# Mutating a nanobody against a YdhG-like domain-containing protein

The target was a YdhG-like domain-containing protein from Alphaproteobacteria.

Target sequence: MSNDIAKFCTMVEDRFTPTIKALANIILQNDAAAIRSIGKMMSSDALLYCQQDIMKYAITCHAKHISLHLMPIYCYADIHTKYKNLIKAGKFQKGCINFSNLDDIPLMEIGQMIVECAAKPYPTQYQLDRLLK

Starting nanobody, numbered sequentially rather than by an antibody scheme: QVQLVESGGGLVQAGGSLRLSCAASGSDFRLKSMGWYRQAPGKQREVVATSINDRYIKYADSVKGRFTISRDNDKNTVDLQMNNLKPEDTADYYCRALNSFFEDDDIEYWGQGTQVTVSS

The two are predicted to dock like this:
Amino acid sequence: MSNDIAKFCTMVEDRFTPTIKALANIILQNDAAAIRSIGKMMSSDALLYCQQDIMKYAITCHAKHISLHLMPIYCYADIHTKYKNLIKAGKFQKGCINFSNLDDIPLMEIGQMIVECAAKPYPTQYQLDRLLK
Amino acid sequence: QVQLVESGGGLVQAGGSLRLSCAASGSDFRLKSMGWYRQAPGKQREVVATSINDRYIKYADSVKGRFTISRDNDKNTVDLQMNNLKPEDTADYYCRALNSFFEDDDIEYWGQGTQVTVSS
Repeated sequence: MSNDIAKFCTMVEDRFTPTIKALANIILQNDAAAIRSIGKMMSSDALLYCQQDIMKYAITCHAKHISLHLMPIYCYADIHTKYKNLIKAGKFQKGCINFSNLDDIPLMEIGQMIVECAAKPYPTQYQLDRLLK
Repeated sequence: QVQLVESGGGLVQAGGSLRLSCAASGSDFRLKSMGWYRQAPGKQREVVATSINDRYIKYADSVKGRFTISRDNDKNTVDLQMNNLKPEDTADYYCRALNSFFEDDDIEYWGQGTQVTVSS
């Protein structure tokens, strides 16, 4: 297990650890171009996944839920809509999924979503248009 | 919360050079878009140069070949090297940081500005 995953897990309650490890491994298995590190997202500690030094995914842990952040679902509405319809065990926001009930995380569907995210160009044209403007 | 402080402005003769610096604090700016903007008296604020890391950089046409943006992740700074300055470059210059799309909206931070005056 990577030192980054183990270190991040020391910062959270034990009950979140299995889900964090599972999500971290699903990103690793399905998008190898995204490089993991520990960092900050806003003011929160995060397990970051960057492609070309630009954040693509992140895992953050909060008092009552885990957030999986995915820039591709923020930027590609077709992916967001498809997986909001397929993944019932989480609450979708525009760029993330919040998991409060950790007993039934749909890892197969999350893996499929990551595969589709990995197939899109990154950084996205949407990000380039907004960030370089 | 990110705070931005510009420095390096001043009075310079046309054809001269200045180097502006922007110090960022409060978060890891390597994950943010950083840029320089300027506003001349009576004009709207306009983009000068923007950067996402060293790979994705955009310059305004009026400054291409004369200005260079660079970032130093160790010092949390973004600099603007301005060469062959012209009177029309006279403006207040502002540093901007823009977070990548976290949660809902972009979060935008601005510095106080630094004045550049280019005399004929």

All structures and effects on binding described here were predicted by computer, and none was measured in a laboratory.

1. The predicted affinity of the N99R and E103N double variant stayed about level with that of the starting design. In the binder's CDR3, N99 had only grazed target M42, and arginine did the same. Binder E103 had lightly brushed target Y74, G95 and C96, whereas the neutral asparagine settled against the Y74 ring. Binder K32 also gained a hydrogen bond to the backbone of target D53. The added contacts brought no clear benefit, and neither mutation was kept.

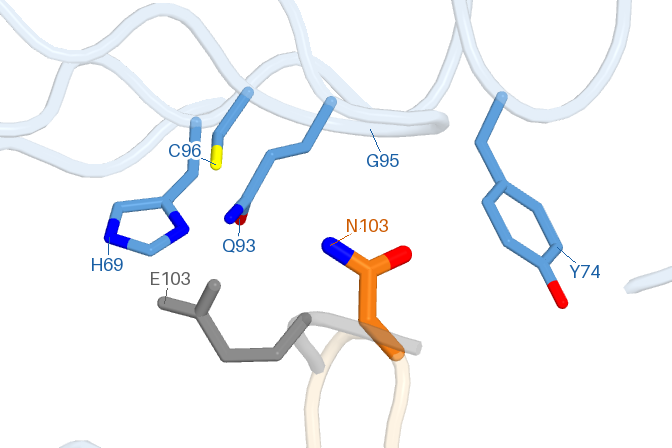
E103N is shown near target H69, Y74, G95 and C96, with the old side chain in gray, the new one in orange and target residues in blue. Here and below, any dashes link polar atoms that lie close in one sampled model; only those that persist from model to model count as bonds in the text.

2. R30D and Y56R, placed together in the starting design, shifted predicted binding sharply for the worse. In CDR1, binder R30 had lain just within reach of target D53. In CDR2, binder Y56 had hydrogen-bonded to target Q52 and rested against Q52, I54, P123 and L128. The variant could not be placed reliably on the target. An aspartate near an acidic residue and a charge on a largely nonpolar patch were both plausible liabilities, but this round could not separate them. Both were discarded.

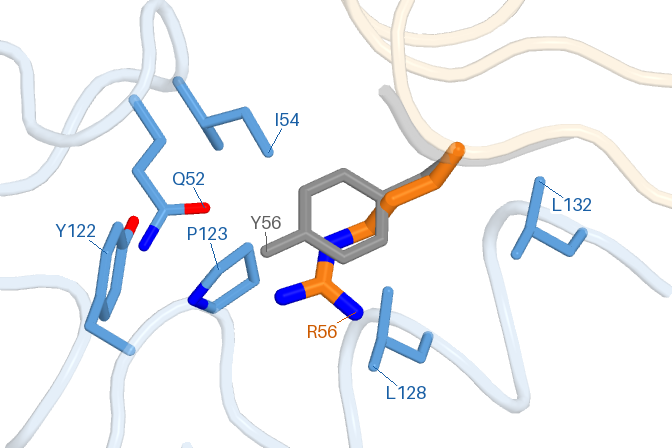
Y56R is overlaid on the earlier design's pose, beside target Q52, I54, P123 and L128.

3. The modelled interaction of the F101V variant lost strength against the starting design. Binder F101, in CDR3, had leaned on target L131, and no dependable pose emerged with valine. Valine is also hydrophobic, so the position probably needed the reach or broad face of a ring. Phenylalanine was retained.

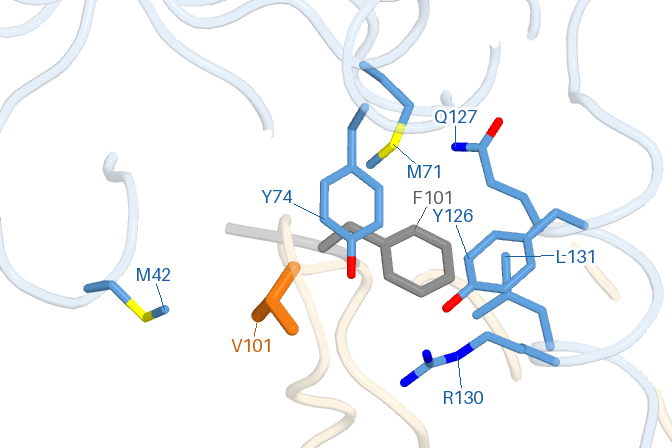
F101V is shown with target M42, M71, Y74, R130 and L131.

4. The R96Y variant's predicted affinity sank below that of the starting design. Binder R96, at the base of CDR3, had made only glancing contact with target L131 and K133, and the variant's binding geometry was uncertain. Such slight contacts did not explain the loss. The mutation was dropped.

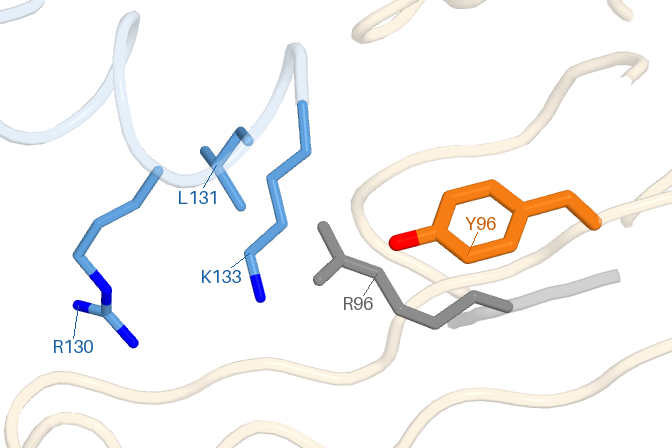
R96Y is shown beside target R130, L131 and K133.

5. I52E, introduced into the starting design, caused a large unfavorable shift in predicted binding. Binder I52, in CDR2, had nestled among target I54, L131 and L132, while the glutamate variant had no trustworthy pose. Burying a carboxylate among such side chains strips away its water without supplying a polar partner, which was the likely cost. Isoleucine stayed.

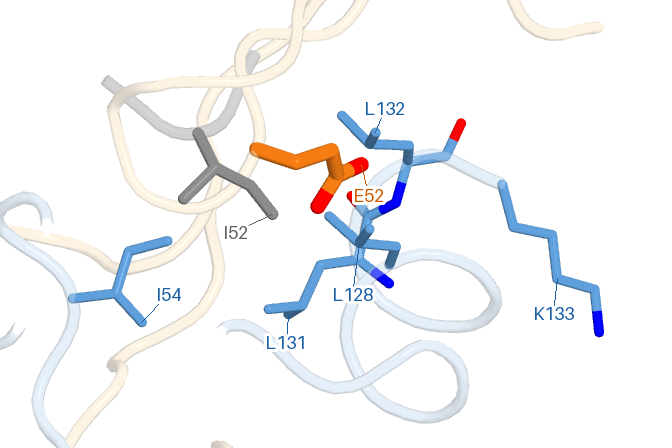
I52E is overlaid on the earlier design's pose, among target I54, L128, L131 and L132.

6. The computed interaction of the F29E variant gained strength over the starting design. Binder F29, in CDR1, had made no consistent contact, whereas glutamate lay against target K40. CDR3 gained contacts too: binder S100 hydrogen-bonded to target R130, binder F101 met target M41, and binder E103 hydrogen-bonded to target Y126. A polar side chain may have suited the lysine's surroundings and helped the loops settle, although no salt bridge to K40 was seen. F29E was carried forward in the best design so far.

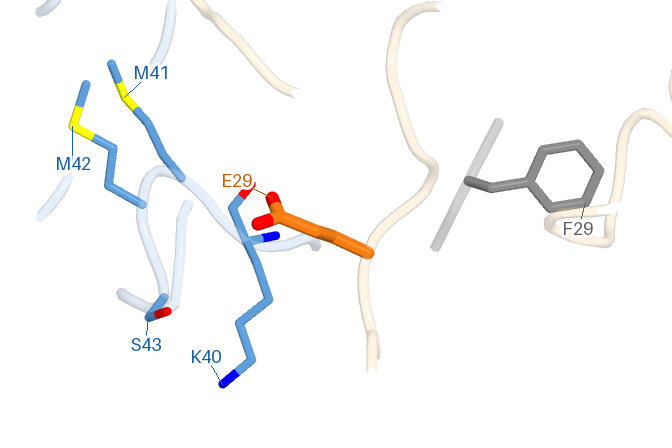
F29E is shown near target K40, M41, M42 and S43, with the old binder overlaid on the new pose.

7. The S100V variant's expected affinity fell below that of the best design so far. Binder S100 had hydrogen-bonded to target R130, but valine, lacking a hydroxyl, simply rested on target R130 and L131. Binder E29 also lost touch with target K40, and binder E103 lost its hydrogen bond and packing with target Y126. The branched side chain may have displaced the loop, so the cost could have extended beyond the missing hydroxyl. Serine was retained.

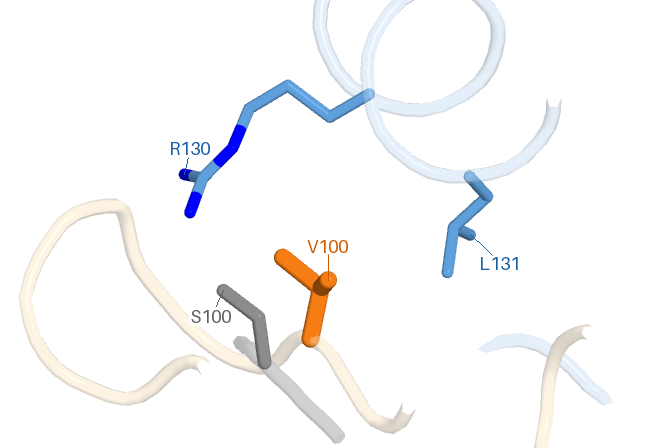
S100V is shown with target R130 and L131.

8. E29Y, placed in the best design so far, left predicted binding about where it was. Tyrosine preserved the glutamate's contact with target K40 and also reached target M42, which gained a contact with binder F101 and lost one with binder D105. A negative charge therefore seemed unnecessary at position 29. Glutamate and tyrosine both have a polar tip that the original phenylalanine lacked, and this may have mattered more. E29 stayed.

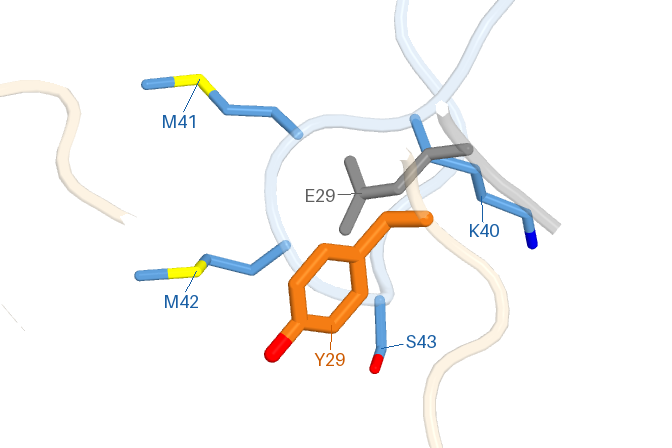
E29Y is shown alongside target K40, M41, M42 and S43.

9. The modelled interaction of the Y56F variant kept roughly the strength of the best design so far. By this stage, binder Y56 lay against target Q52, P123 and L128 without its earlier hydrogen bond. Phenylalanine held those contacts and added target I54, suggesting that the ring did the work and the hydroxyl was dispensable. The mutation was not adopted.

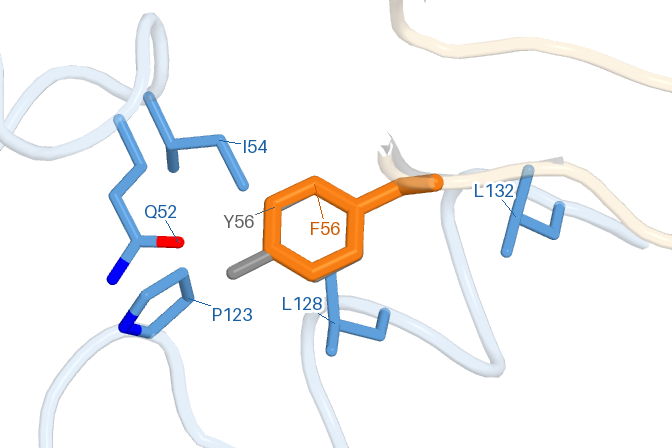
Y56F is shown with target Q52, I54, P123 and L128.

10. The predicted affinity of the T50W and N53H double variant dropped far below that of the best design so far. In CDR2, binder T50 had touched target L132 and hydrogen-bonded to its backbone, while binder N53 had hydrogen-bonded to target D53 and the backbone of target Q52. No reliable complex was obtained for the variant. Backbone hydrogen bonds demand close, precise spacing, which the bulkier rings may have disrupted, though neither mutation could be blamed individually. Both were discarded.

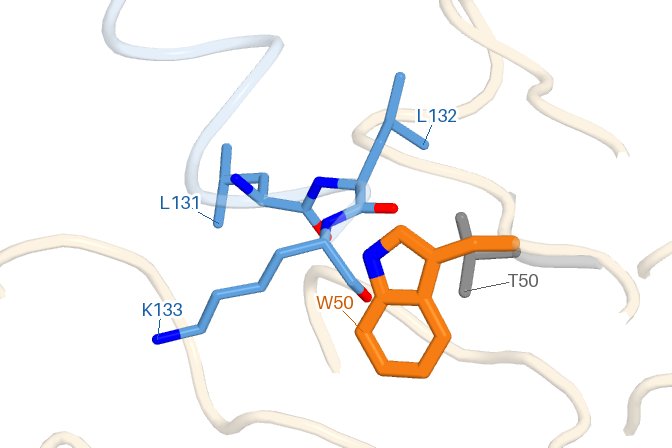
T50W is overlaid on the earlier design's pose, next to target L131, L132 and K133.

11. D105M, added to the best design so far, left computed binding essentially unchanged. This CDR3 position lay against target M42 whether it held aspartate or methionine. Binder E29 gained contact with target M41 and a hydrogen bond to the backbone of target S43, while binder S100 lost its hydrogen bond to target R130. These changes may have offset one another, or each may have mattered little. Aspartate was retained.

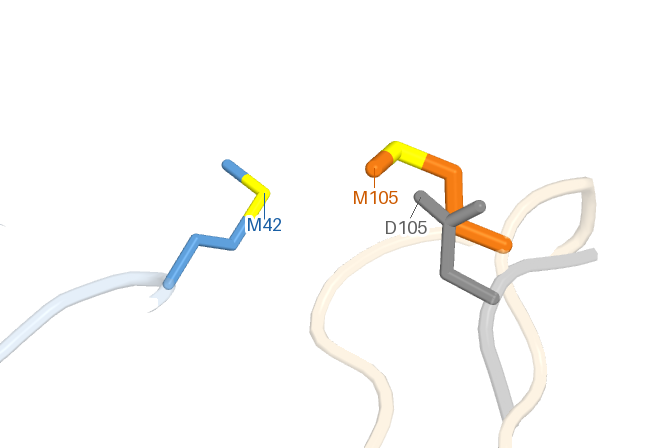
D105M is shown beside target M42.

12. The interaction made by the L98F variant was predicted to be weaker than that of the best design so far. Both leucine and phenylalanine at this CDR3 position contacted target L131, but in the variant binder E29 no longer met target K40. The larger, more rigid side chain perhaps nudged the binder out of position. Leucine stayed.

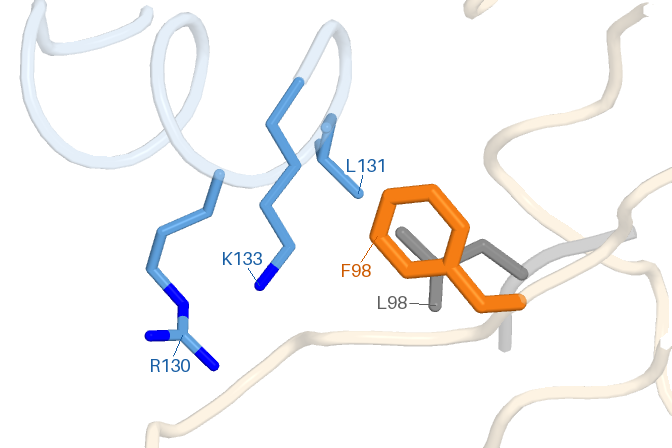
L98F is shown near target R130, L131 and K133.

13. The I57V variant's expected affinity remained about level with that of the best design so far. Binder I57, in CDR2, had only skimmed target L132, as did valine. Trimming one carbon from so peripheral a side chain probably removed little useful surface. The mutation was not carried forward.

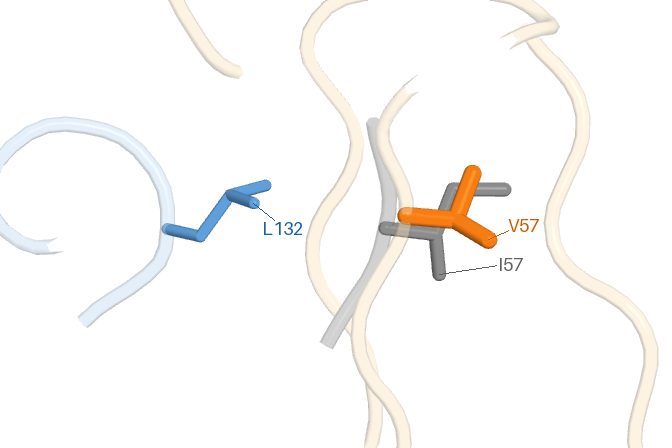
I57V is shown with target L132.

14. Y56R, placed alone in the best design so far, shifted predicted binding unfavorably. The tyrosine had covered target Q52, P123 and L128, whereas arginine hydrogen-bonded to Q52 and kept only the packing against L128. Elsewhere, binder E29 gained a hydrogen bond to the backbone of target S43, binder N53 pressed against target D53, and binder D104 formed a salt bridge with target K94, while binder D105 parted from target M42. The new polar contacts apparently could not replace the ring, in agreement with round 9. Tyrosine was retained.

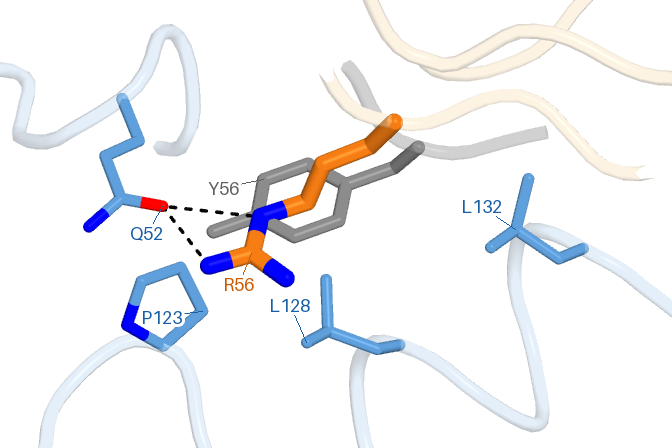
Y56R is shown among target Q52, P123, L128 and L132.

15. The modelled interaction of the K32Q and F101Y double variant gained strength over the best design so far. In CDR1, binder K32 had scarcely reached target L131, whereas glutamine rested against it and hydrogen-bonded to the backbone of target M55. Binder Y101 kept the phenylalanine's contacts with target M41 and M55. Binder S100 gained contact with target L131, and binder E103 lost its hold on target Y126. A neutral amide may have suited these nonpolar surroundings better than lysine, but neither mutation was tried alone, so the credit belonged to the pair. Both were carried forward.

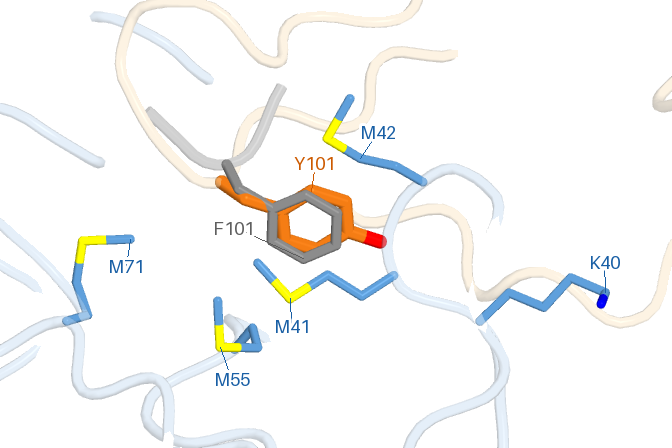
F101Y is shown with target K40, M41, M42, M55 and M71.

16. The predicted affinity of the N53S and F102Q double variant sank below that of the best design so far. Binder S53 still touched target D53 but lacked the asparagine's hydrogen bonds to that residue and to the backbone of target Q52. In CDR3, binder F102 had sat among target M41, M55, H69, M71, Y74 and G95, whereas glutamine made only faint contacts in that area. Binder Q32 also lost its bond to target M55, although binder R55 gained a contact, and Y56 a hydrogen bond, with target Q52. The lost aromatic packing, the lost hydrogen bonds or both could have been responsible. Neither mutation was kept.

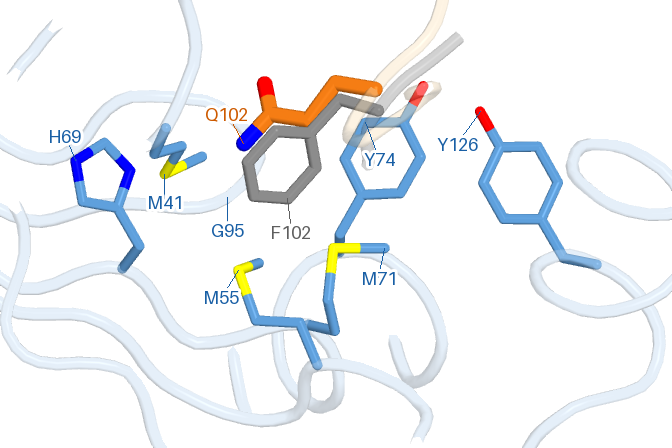
F102Q is shown among target M41, M55, H69, M71, Y74 and G95.

The best design overall came from round 15 and carried F29E, K32Q and F101Y. It was predicted to bind far better than the starting nanobody, and its interface was modelled with moderate confidence.

Final sequence: QVQLVESGGGLVQAGGSLRLSCAASGSDERLQSMGWYRQAPGKQREVVATSINDRYIKYADSVKGRFTISRDNDKNTVDLQMNNLKPEDTADYYCRALNSYFEDDDIEYWGQGTQVTVSS

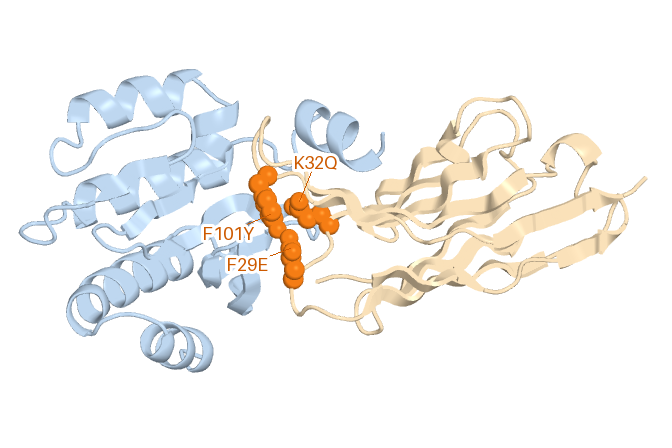
The whole final complex is shown with the target in pale blue, the binder in pale orange and the side chains that differ from the start as orange spheres.

The predictions favored a binder that fitted closely around target L131 and L132. Binder I52 and L98 supplied aliphatic packing there, while binder S33, T50 and Y37 hydrogen-bonded to the target backbone at L131, L132 and K133, respectively. Aromatic rings were favored at binder position 56, against target P123 and L128, and at position 101, against target M41 and M55. The same probably held for binder F102, although it was changed only as part of a pair.

Around these contacts, the predictions favored polar side chains: glutamate or tyrosine at binder position 29 near target K40, and a small serine at position 100 near target R130. Binder Q32 and N53 offered amides to the target backbone, though their individual worth was not isolated. Salt bridges joined binder R30 to target D53, and binder D106 to target R130 and K133. Binder positions 57 and 105 tolerated the mutations tried.

The predictions argued against putting a charge at binder position 52 or 56, shrinking the ring at 101, adding bulk at 98 or 100, enlarging 50 and 53 together, or replacing R96 with tyrosine.